Engineer: A phenylalanine near the end of our target, a DNA-packaging protein, is ringed by side chains from a 93-residue helical minibinder.

Target sequence: MAADTTTLTEKMRAALRISSTSEKITEEINDCIAACKMDLQDVGVKKLDETDALIIRAITLYCKAEFGYSDKSEQFWKSYECLKTHLSLSSEYTGGETPDSTDDEVNEEDIKNLFG

Starting binder: SEEERARRIVERLIEVLRELVSGRPSPRRVRRNLDEYVEIFRAAAEVSDSPEARAYLRLLAEKGEEAARGSLAEFFEAFRRVRQAVRAKKRAQ

Predicted structure:
Amino acid sequence: MAADTTTLTEKMRAALRISSTSEKITEEINDCIAACKMDLQDVGVKKLDETDALIIRAITLYCKAEFGYSDKSEQFWKSYECLKTHLSLSSEYTGGETPDSTDDEVNEEDIKNLFG
Amino acid sequence: SEEERARRIVERLIEVLRELVSGRPSPRRVRRNLDEYVEIFRAAAEVSDSPEARAYLRLLAEKGEEAARGSLAEFFEAFRRVRQAVRAKKRAQ
């Protein structure tokens, strides 16, 4: 149901202690949510439910670290990386697989192979 | 010359793509450079000899233009598809 449709963005606004409802700030929050989901998908996380407590926590840590409003940004990144690793090793969140392809490093030569 | 221009466009494209694949995504950096990224993707699509590369570059440009008016979510998804394509081509070798 869409009864709680503003909740994740509003949860992040509350967690970041941002009172502004400006379109630009809302855009930045939504961008951070999207960025975090992409980062989790890149390490094999498939369960990205916005009602899941650990997914909410991961996105919260990402947003707090990315906005950089406090001198604790480094601590938030460390907590985020720890949680990301945990999720990537959890069968509930990955579907029981840890595909090697999601861990492959992409370097400049690989990019040139397709685009160069 | 046209050949030199094409070479510089491809060099700039490679630099941009390398920046985008390094580390965690930075939405602020992407937003700050989005117009330039779109220009580079479109220019590179015009000079590319590869139909596959052209299709991906046009997709990135389209989603980047849309992101200027909305969310970065679809641009990030397009980029994730490109990264997967690069990985797949690497493994096929």
């Amino acid at each position: 149901m869409a009864a709680d449709t503003t909740t994740l963005t509003e949860k992040m606004r509350a967690a970041l202690r941002i009172s502004s409802t400006s379109e630009k700030i809302t855009e930045e929050i939504n961008d951070c949510i999207a960025a975090c989901k992409m980062d989790l998908q890149d390490v094999g996380v498939k369960k990205l439910d916005e009602t899941d407590a650990l997914i909410i926590r991961a996105i919260t840590l990402y947003c707090k670290a990315e906005f950089g409003y406090s001198d604790k940004s480094e601590q938030f990144w460390k907590s985020y990386e720890c949680l990301k690793t945990h999720l990537s090793l959890s069968s509930e969140y990955t579907g029981g697989e840890t595909p090697d392809s999601t861990d492959d490093e992409v370097n400049e030569e690989d990019i040139k192979n397709l685009f160069g | 010359s046209e050949e030199e221009r094409a070479r510089r466009i491809v060099e700039r494209l490679i630099e941009v793509l390398r920046e985008l694949v390094s580390g965690r995504p930075s939405p602020r950096r992407v937003r700050r450079n989005l117009d330039e990224y779109v220009e580079i993707f479109r220019a590179a699509a015009e000079v590319s000899d590869s139909p596959e590369a052209r299709a991906y570059l046009r997709l990135l440009a389209e989603k980047g233009e849309e992101a200027a008016r909305g969310s970065l979510a679809e641009f990030f998804e397009a980029f994730r598809r490109v990264r997967q394509a690069v990985r797949a081509k690497k493994r096929a070798q």

Analyst: That is target F115, on a helical tail held by binder helices 1, 3 and 4. The binder also meets an acidic surface around target D31, D39 and D42. All structures and binding effects we discuss are computed, not measured.

Engineer: Each trial changes the best binder so far, which we call the reference. What does V21L do in helix 1?

Analyst: It is predicted to strengthen binding and becomes the reference. Valine only grazes target V106 and I111, whereas leucine rests against I111. The longer nonpolar side chain probably closes a gap.

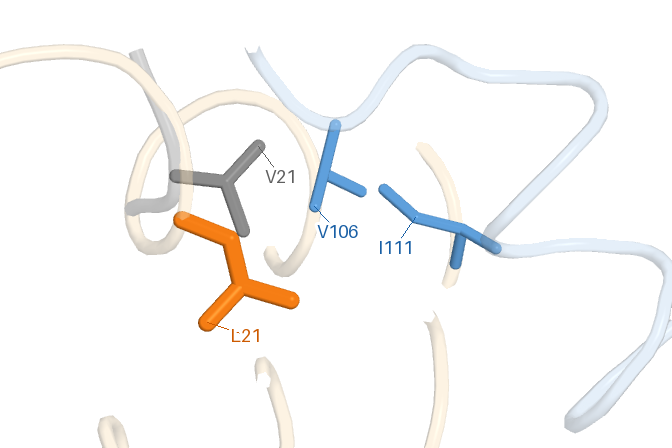
V21L is shown with the old side chain in gray, the new one in orange, and target V106 and I111 in blue. Dashes in these pictures mark polar contacts in a single prediction; the text counts only contacts that most of the models share.

Engineer: And Q93M, at the binder's end?

Analyst: Computed binding holds about level, so the reference stays. A hydrogen bond to target N113 gives way to packing against the same residue, apparently an even trade.

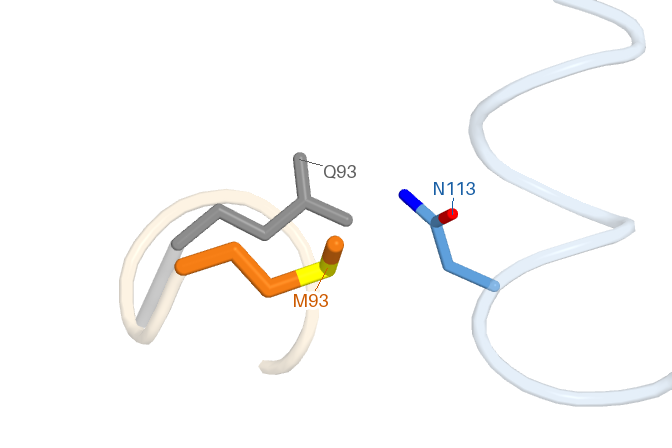
Q93M is shown beside target N113.

Engineer: What about R24E, in the loop after helix 1?

Analyst: It is predicted to destabilize the complex and is dropped. Arginine lies against target W77 and Y80 and forms a salt bridge with E81. Glutamate gives those up and brings negative charge near target D39, so both lost contacts and repulsion are likely at work.

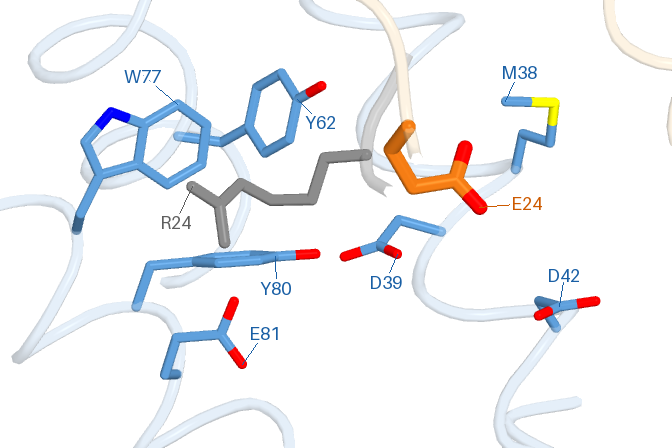
R24E is shown among target residues including D39, W77, Y80 and E81.

Engineer: Suppose G23N in that loop comes with E52L and L57Y in helix 3?

Analyst: Computed binding goes down, and none is kept. Binder N23 only brushes target D39 and E81, while position 52 shifts from target L114 to F115. Position 57 exchanges packing against F115 for a hydrogen bond to the target I111 backbone, and binder L17 loses F115 too. Disturbed packing there may be the cost, but no single change can be blamed.

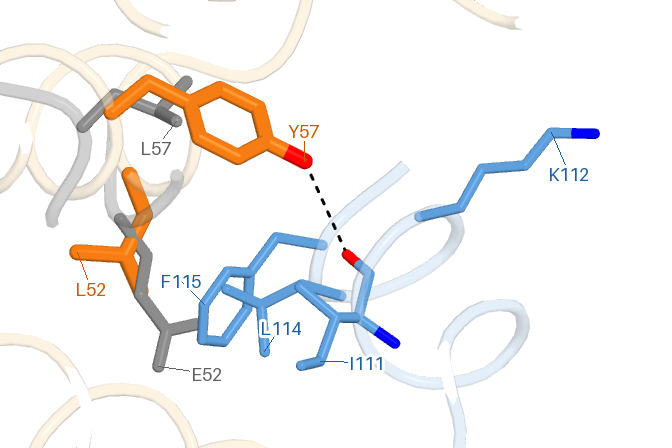
L57Y and E52L are shown with target I111, K112, L114 and F115.

Engineer: How does R18K fare in helix 1?

Analyst: Predicted affinity is essentially unchanged, and arginine stays. Both side chains form a salt bridge with target E108, which suggests either positive group serves.

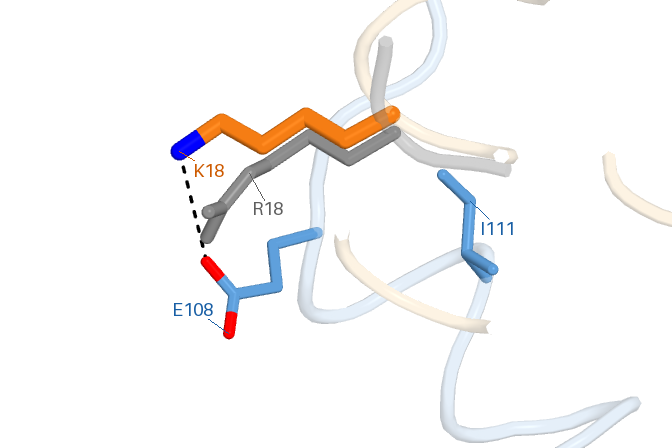
R18K is shown near target E108 and I111.

Engineer: And K89Q, in helix 4?

Analyst: The complex is predicted to be about as stable, so lysine remains. Glutamine keeps the contacts with target N113 and L114 and adds a hydrogen bond to the N113 backbone, without evident benefit.

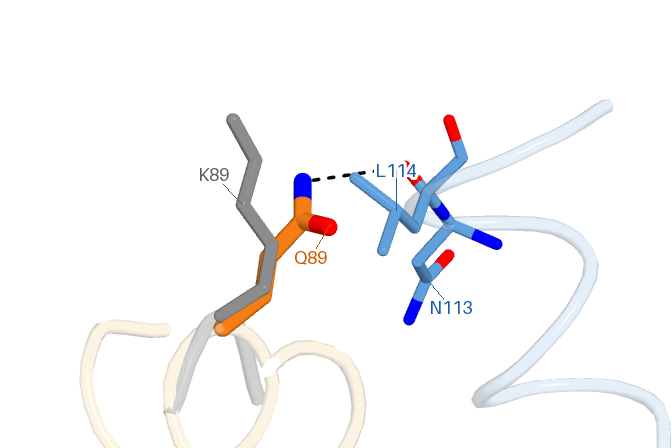
K89Q is shown beside target N113 and L114.

Engineer: What happens with V10K in helix 1, plus R80L and R83K in helix 4?

Analyst: Together they are expected to enhance affinity, and all three enter the reference. Binder L80 retains target M38 and Q41 and also reaches D42. K83 preserves the salt bridge to D42 and the packing against target V106. Position 10 goes from skimming the target's tail to having no lasting contact. Elsewhere, binder S22 and S26 gain hydrogen bonds to the target's V106 backbone and E66, respectively. The trial cannot separate the three contributions.

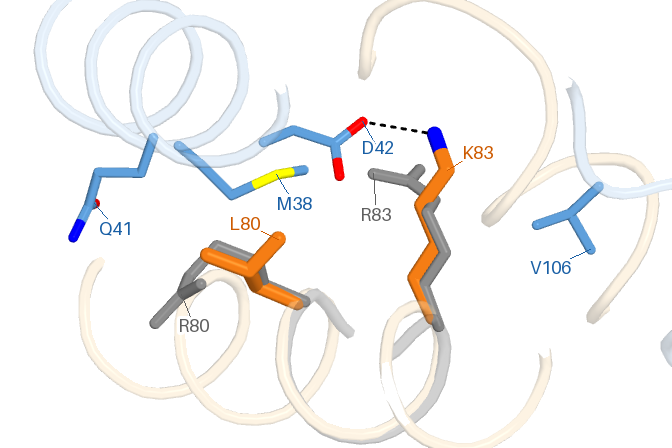
R83K and R80L are shown with target M38, Q41, D42 and V106.

Engineer: What about A53V in helix 3, with K83I and V86W in helix 4?

Analyst: That variant is expected to be a far weaker binder and is discarded. Isoleucine at 83 loses target V106 and the salt bridge to D42. Tryptophan at 86 keeps target L114 but leaves V106 and D110, and position 53 moves from target F115 to L114. Lost charge pairing and excess bulk are plausible causes, though neither is isolated.

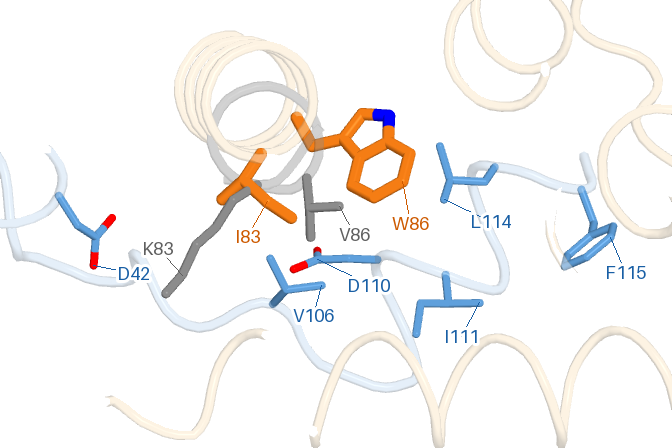
V86W and K83I are shown among target residues including D42, V106, D110 and L114.

Engineer: And S26R, in the loop before helix 2?

Analyst: Computed binding hardly moves, so serine stays. A salt bridge replaces the hydrogen bond to target E66, so even a matching charge need not add anything.

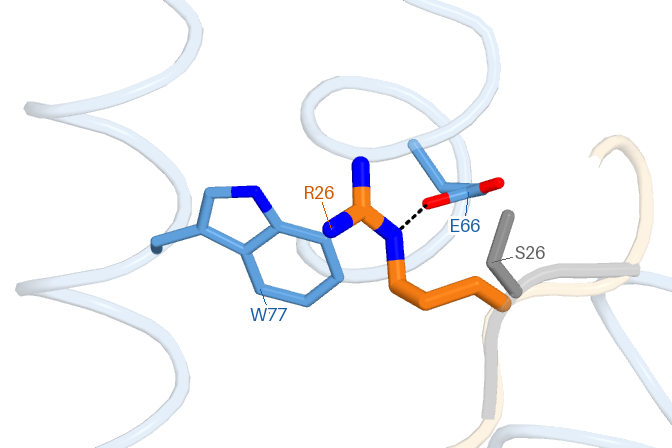
S26R is shown near target E66 and W77.

Engineer: How do R18F, A53D and R87E fare together, in helices 1, 3 and 4?

Analyst: They are predicted to weaken binding, and the reference stands. Binder F18 trades the salt bridge with target E108 for packing along N107, E108 and I111. D53 puts a charge against the target F115 ring. Position 87 loses its salt bridge to target D42 and its hydrogen bond to the D104 backbone, and now sets acid beside acid at D42. Any of these could contribute.

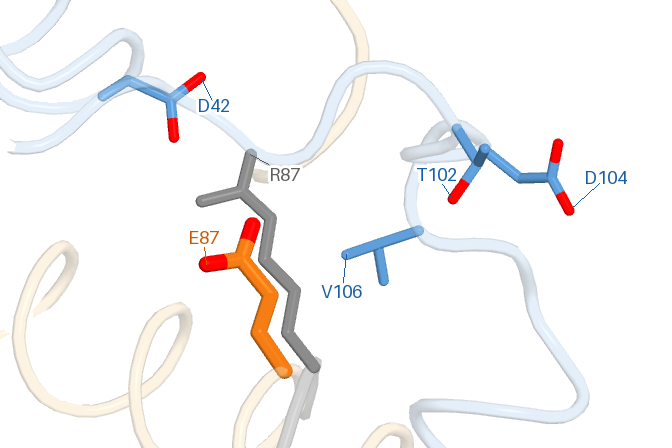
R87E is shown with target D42, T102, D104 and V106.

Engineer: What does L13D do in helix 1?

Analyst: Expected affinity is about the same, and leucine is retained. Leucine lies against target F115 while aspartate scarcely reaches it, so that contact looks dispensable. Binder I14 picks up target I111 and F115, which may compensate.

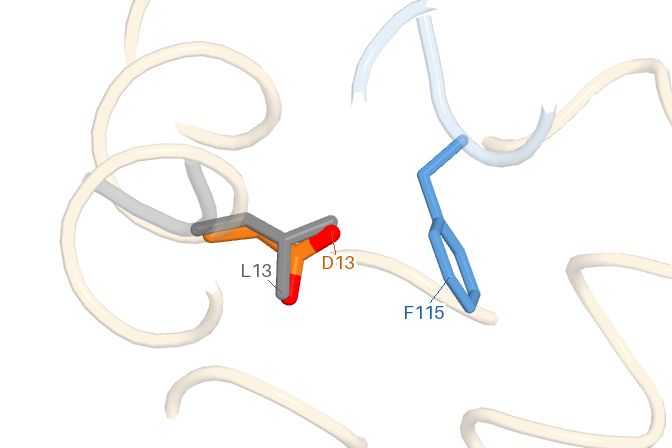
L13D is shown beside target F115.

Engineer: Suppose S26R returns with A53I and L80H?

Analyst: The combination is expected to reduce affinity and is set aside. Binder R26 again pairs with target E66, and H80 loses target D42. I53 touches target L114 as well as F115, while binder Y56 loses both and E52 loses L114. Since S26R alone is neutral, suspicion falls on crowding at 53 or the histidine at 80.

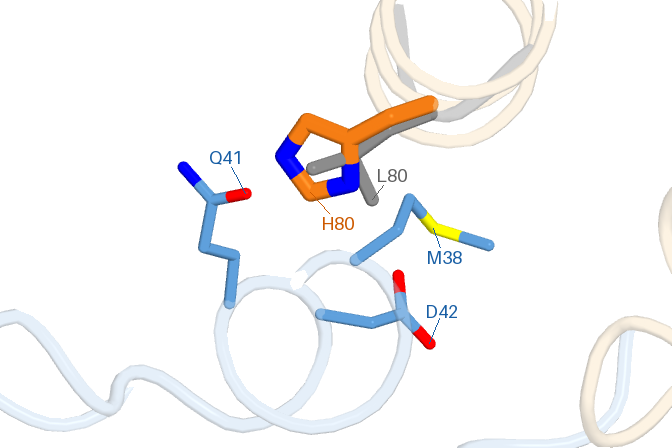
L80H is shown with target M38, Q41 and D42.

Engineer: And F79L, in helix 4?

Analyst: It is predicted to stabilize the complex and joins the reference. Phenylalanine rests on target M38, which leucine only just reaches. Binder V86 gains target I111, while binder S22 loses its hydrogen bond. These contacts do not clearly explain the gain.

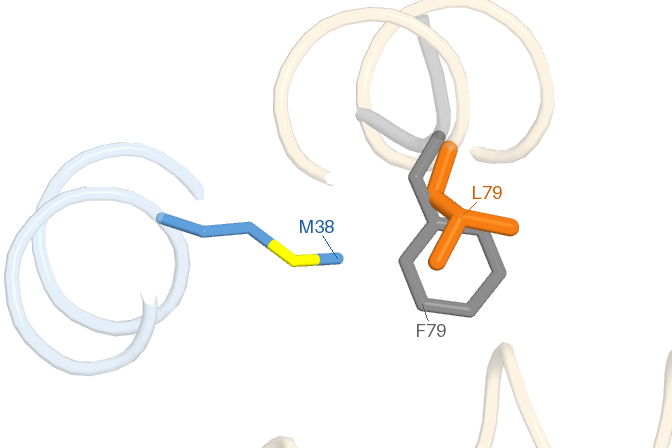
F79L is shown beside target M38.

Engineer: What about L57H, in helix 3?

Analyst: Computed binding is much the same, so leucine stays. Histidine still sits against target F115, perhaps doing enough of leucine's job, whereas the earlier tyrosine loses that contact.

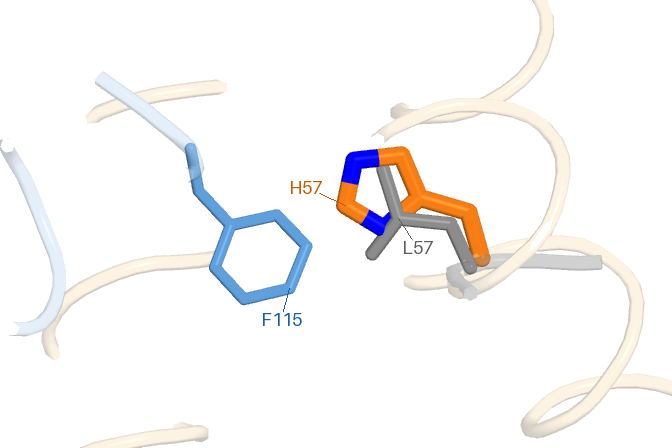
L57H is shown next to target F115.

Engineer: How does A53V do alone?

Analyst: It is predicted to leave stability about where it is, and is not adopted. Valine keeps target F115 and adds L114, while binder E52, Y56 and V86 lose L114. This points toward K83I or V86W for the earlier large drop, although the reference now differs.

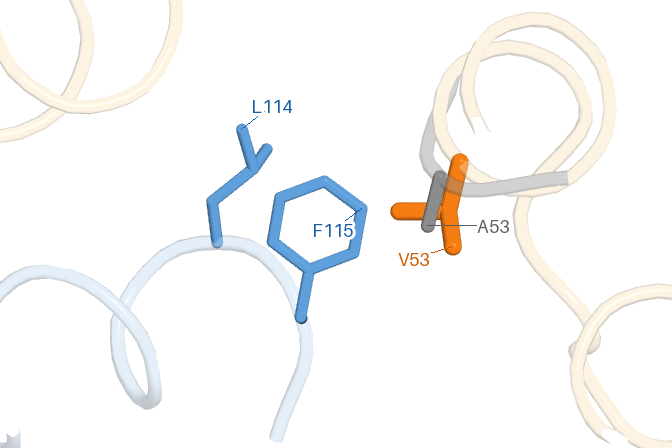
A53V is shown with target L114 and F115.

Engineer: And L13Q, back in helix 1?

Analyst: It is expected to be a comparable binder, so the reference holds. Packing against target F115 becomes a hydrogen bond to its backbone. As with aspartate, this position seems to accept a polar side chain.

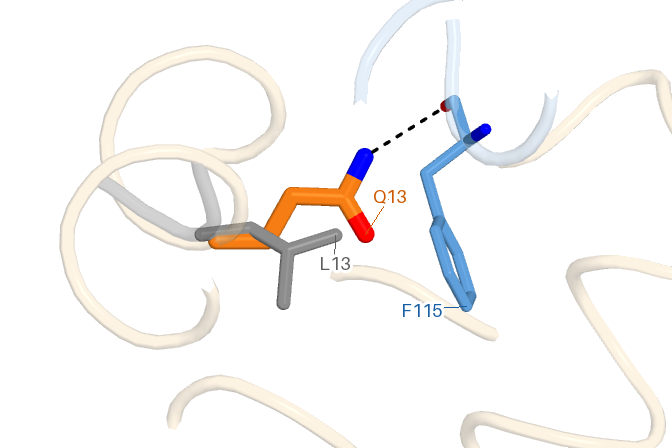
L13Q is shown near target F115.

Engineer: What does Q93E do at the binder's tip?

Analyst: Predicted binding is little altered, and glutamine remains. In this reference glutamine only skims target N113. Glutamate packs against it and forms a hydrogen bond, but as with methionine, contact here seems to count for little.

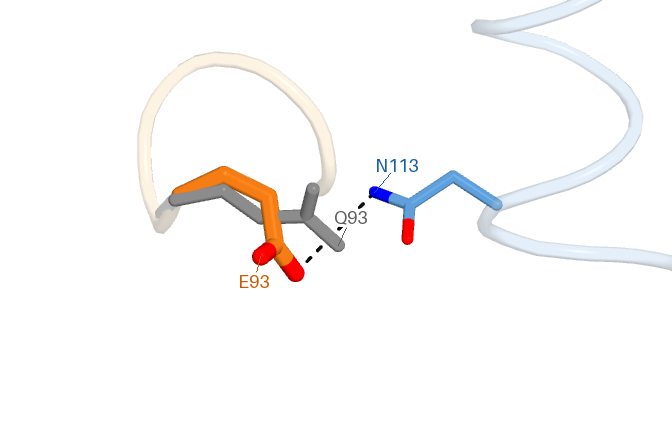
Q93E is shown beside target N113.

Engineer: And I14K, in helix 1?

Analyst: Computed affinity stays roughly level, and isoleucine is kept. Isoleucine touches target E108, I111, K112 and F115, while lysine retains only K112. Binder L21 and V86 also lose I111. The contacts do not explain why this is tolerated.

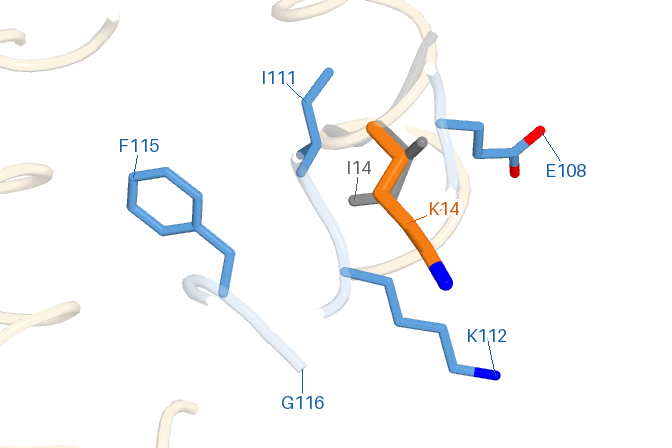
I14K is shown with target E108, I111, K112, F115 and G116.

Engineer: Which design comes out best overall?

Analyst: The one carrying V10K, V21L, F79L, R80L and R83K, which is expected to be a far stronger binder than the start.

Its sequence: SEEERARRIKERLIEVLRELLSGRPSPRRVRRNLDEYVEIFRAAAEVSDSPEARAYLRLLAEKGEEAARGSLAEFFEALLRVKQAVRAKKRAQ

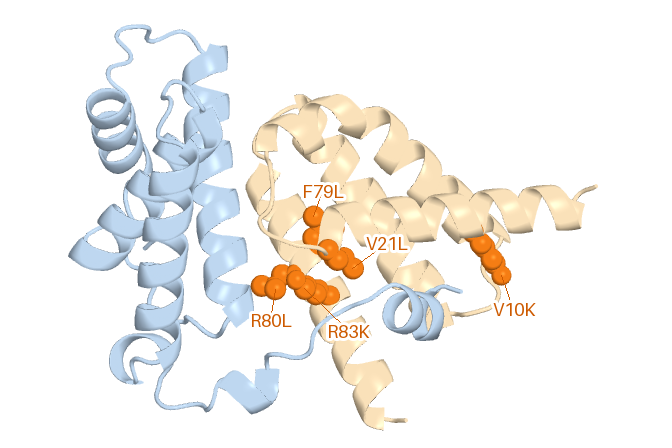
The whole final complex is shown with the target in pale blue, the binder in pale orange, and side chains that differ from the start as orange spheres.

Engineer: So what does this target want from a binder?

Analyst: The predictions favor positive charge facing its acidic surface. The clearest case is binder R24, which pairs with target E81 and lies against W77 and Y80. Binder K83 and R87 pair with target D42, and arginine or lysine at 18 pairs with E108, though those charges are only removed in combined trials.

They also favor moderately sized nonpolar side chains along the target's tail: leucine at binder 21 against I111, valine at 86 between V106 and L114, and alanine or valine at 53, which joins binder L17, Y56, L57 and V82 around F115. Leucine is preferred to phenylalanine at 79, and leucine at 80 belongs to a favorable combination. Binder positions 13, 14, 26, 89 and 93 show some latitude.

The predictions argue against an acid at binder 24. Less certainly, because those changes come in groups, they disfavor acids at 53 or 87, an uncharged residue at 83, and bulky replacements at 53, 57 or 86 that disturb packing around the tail.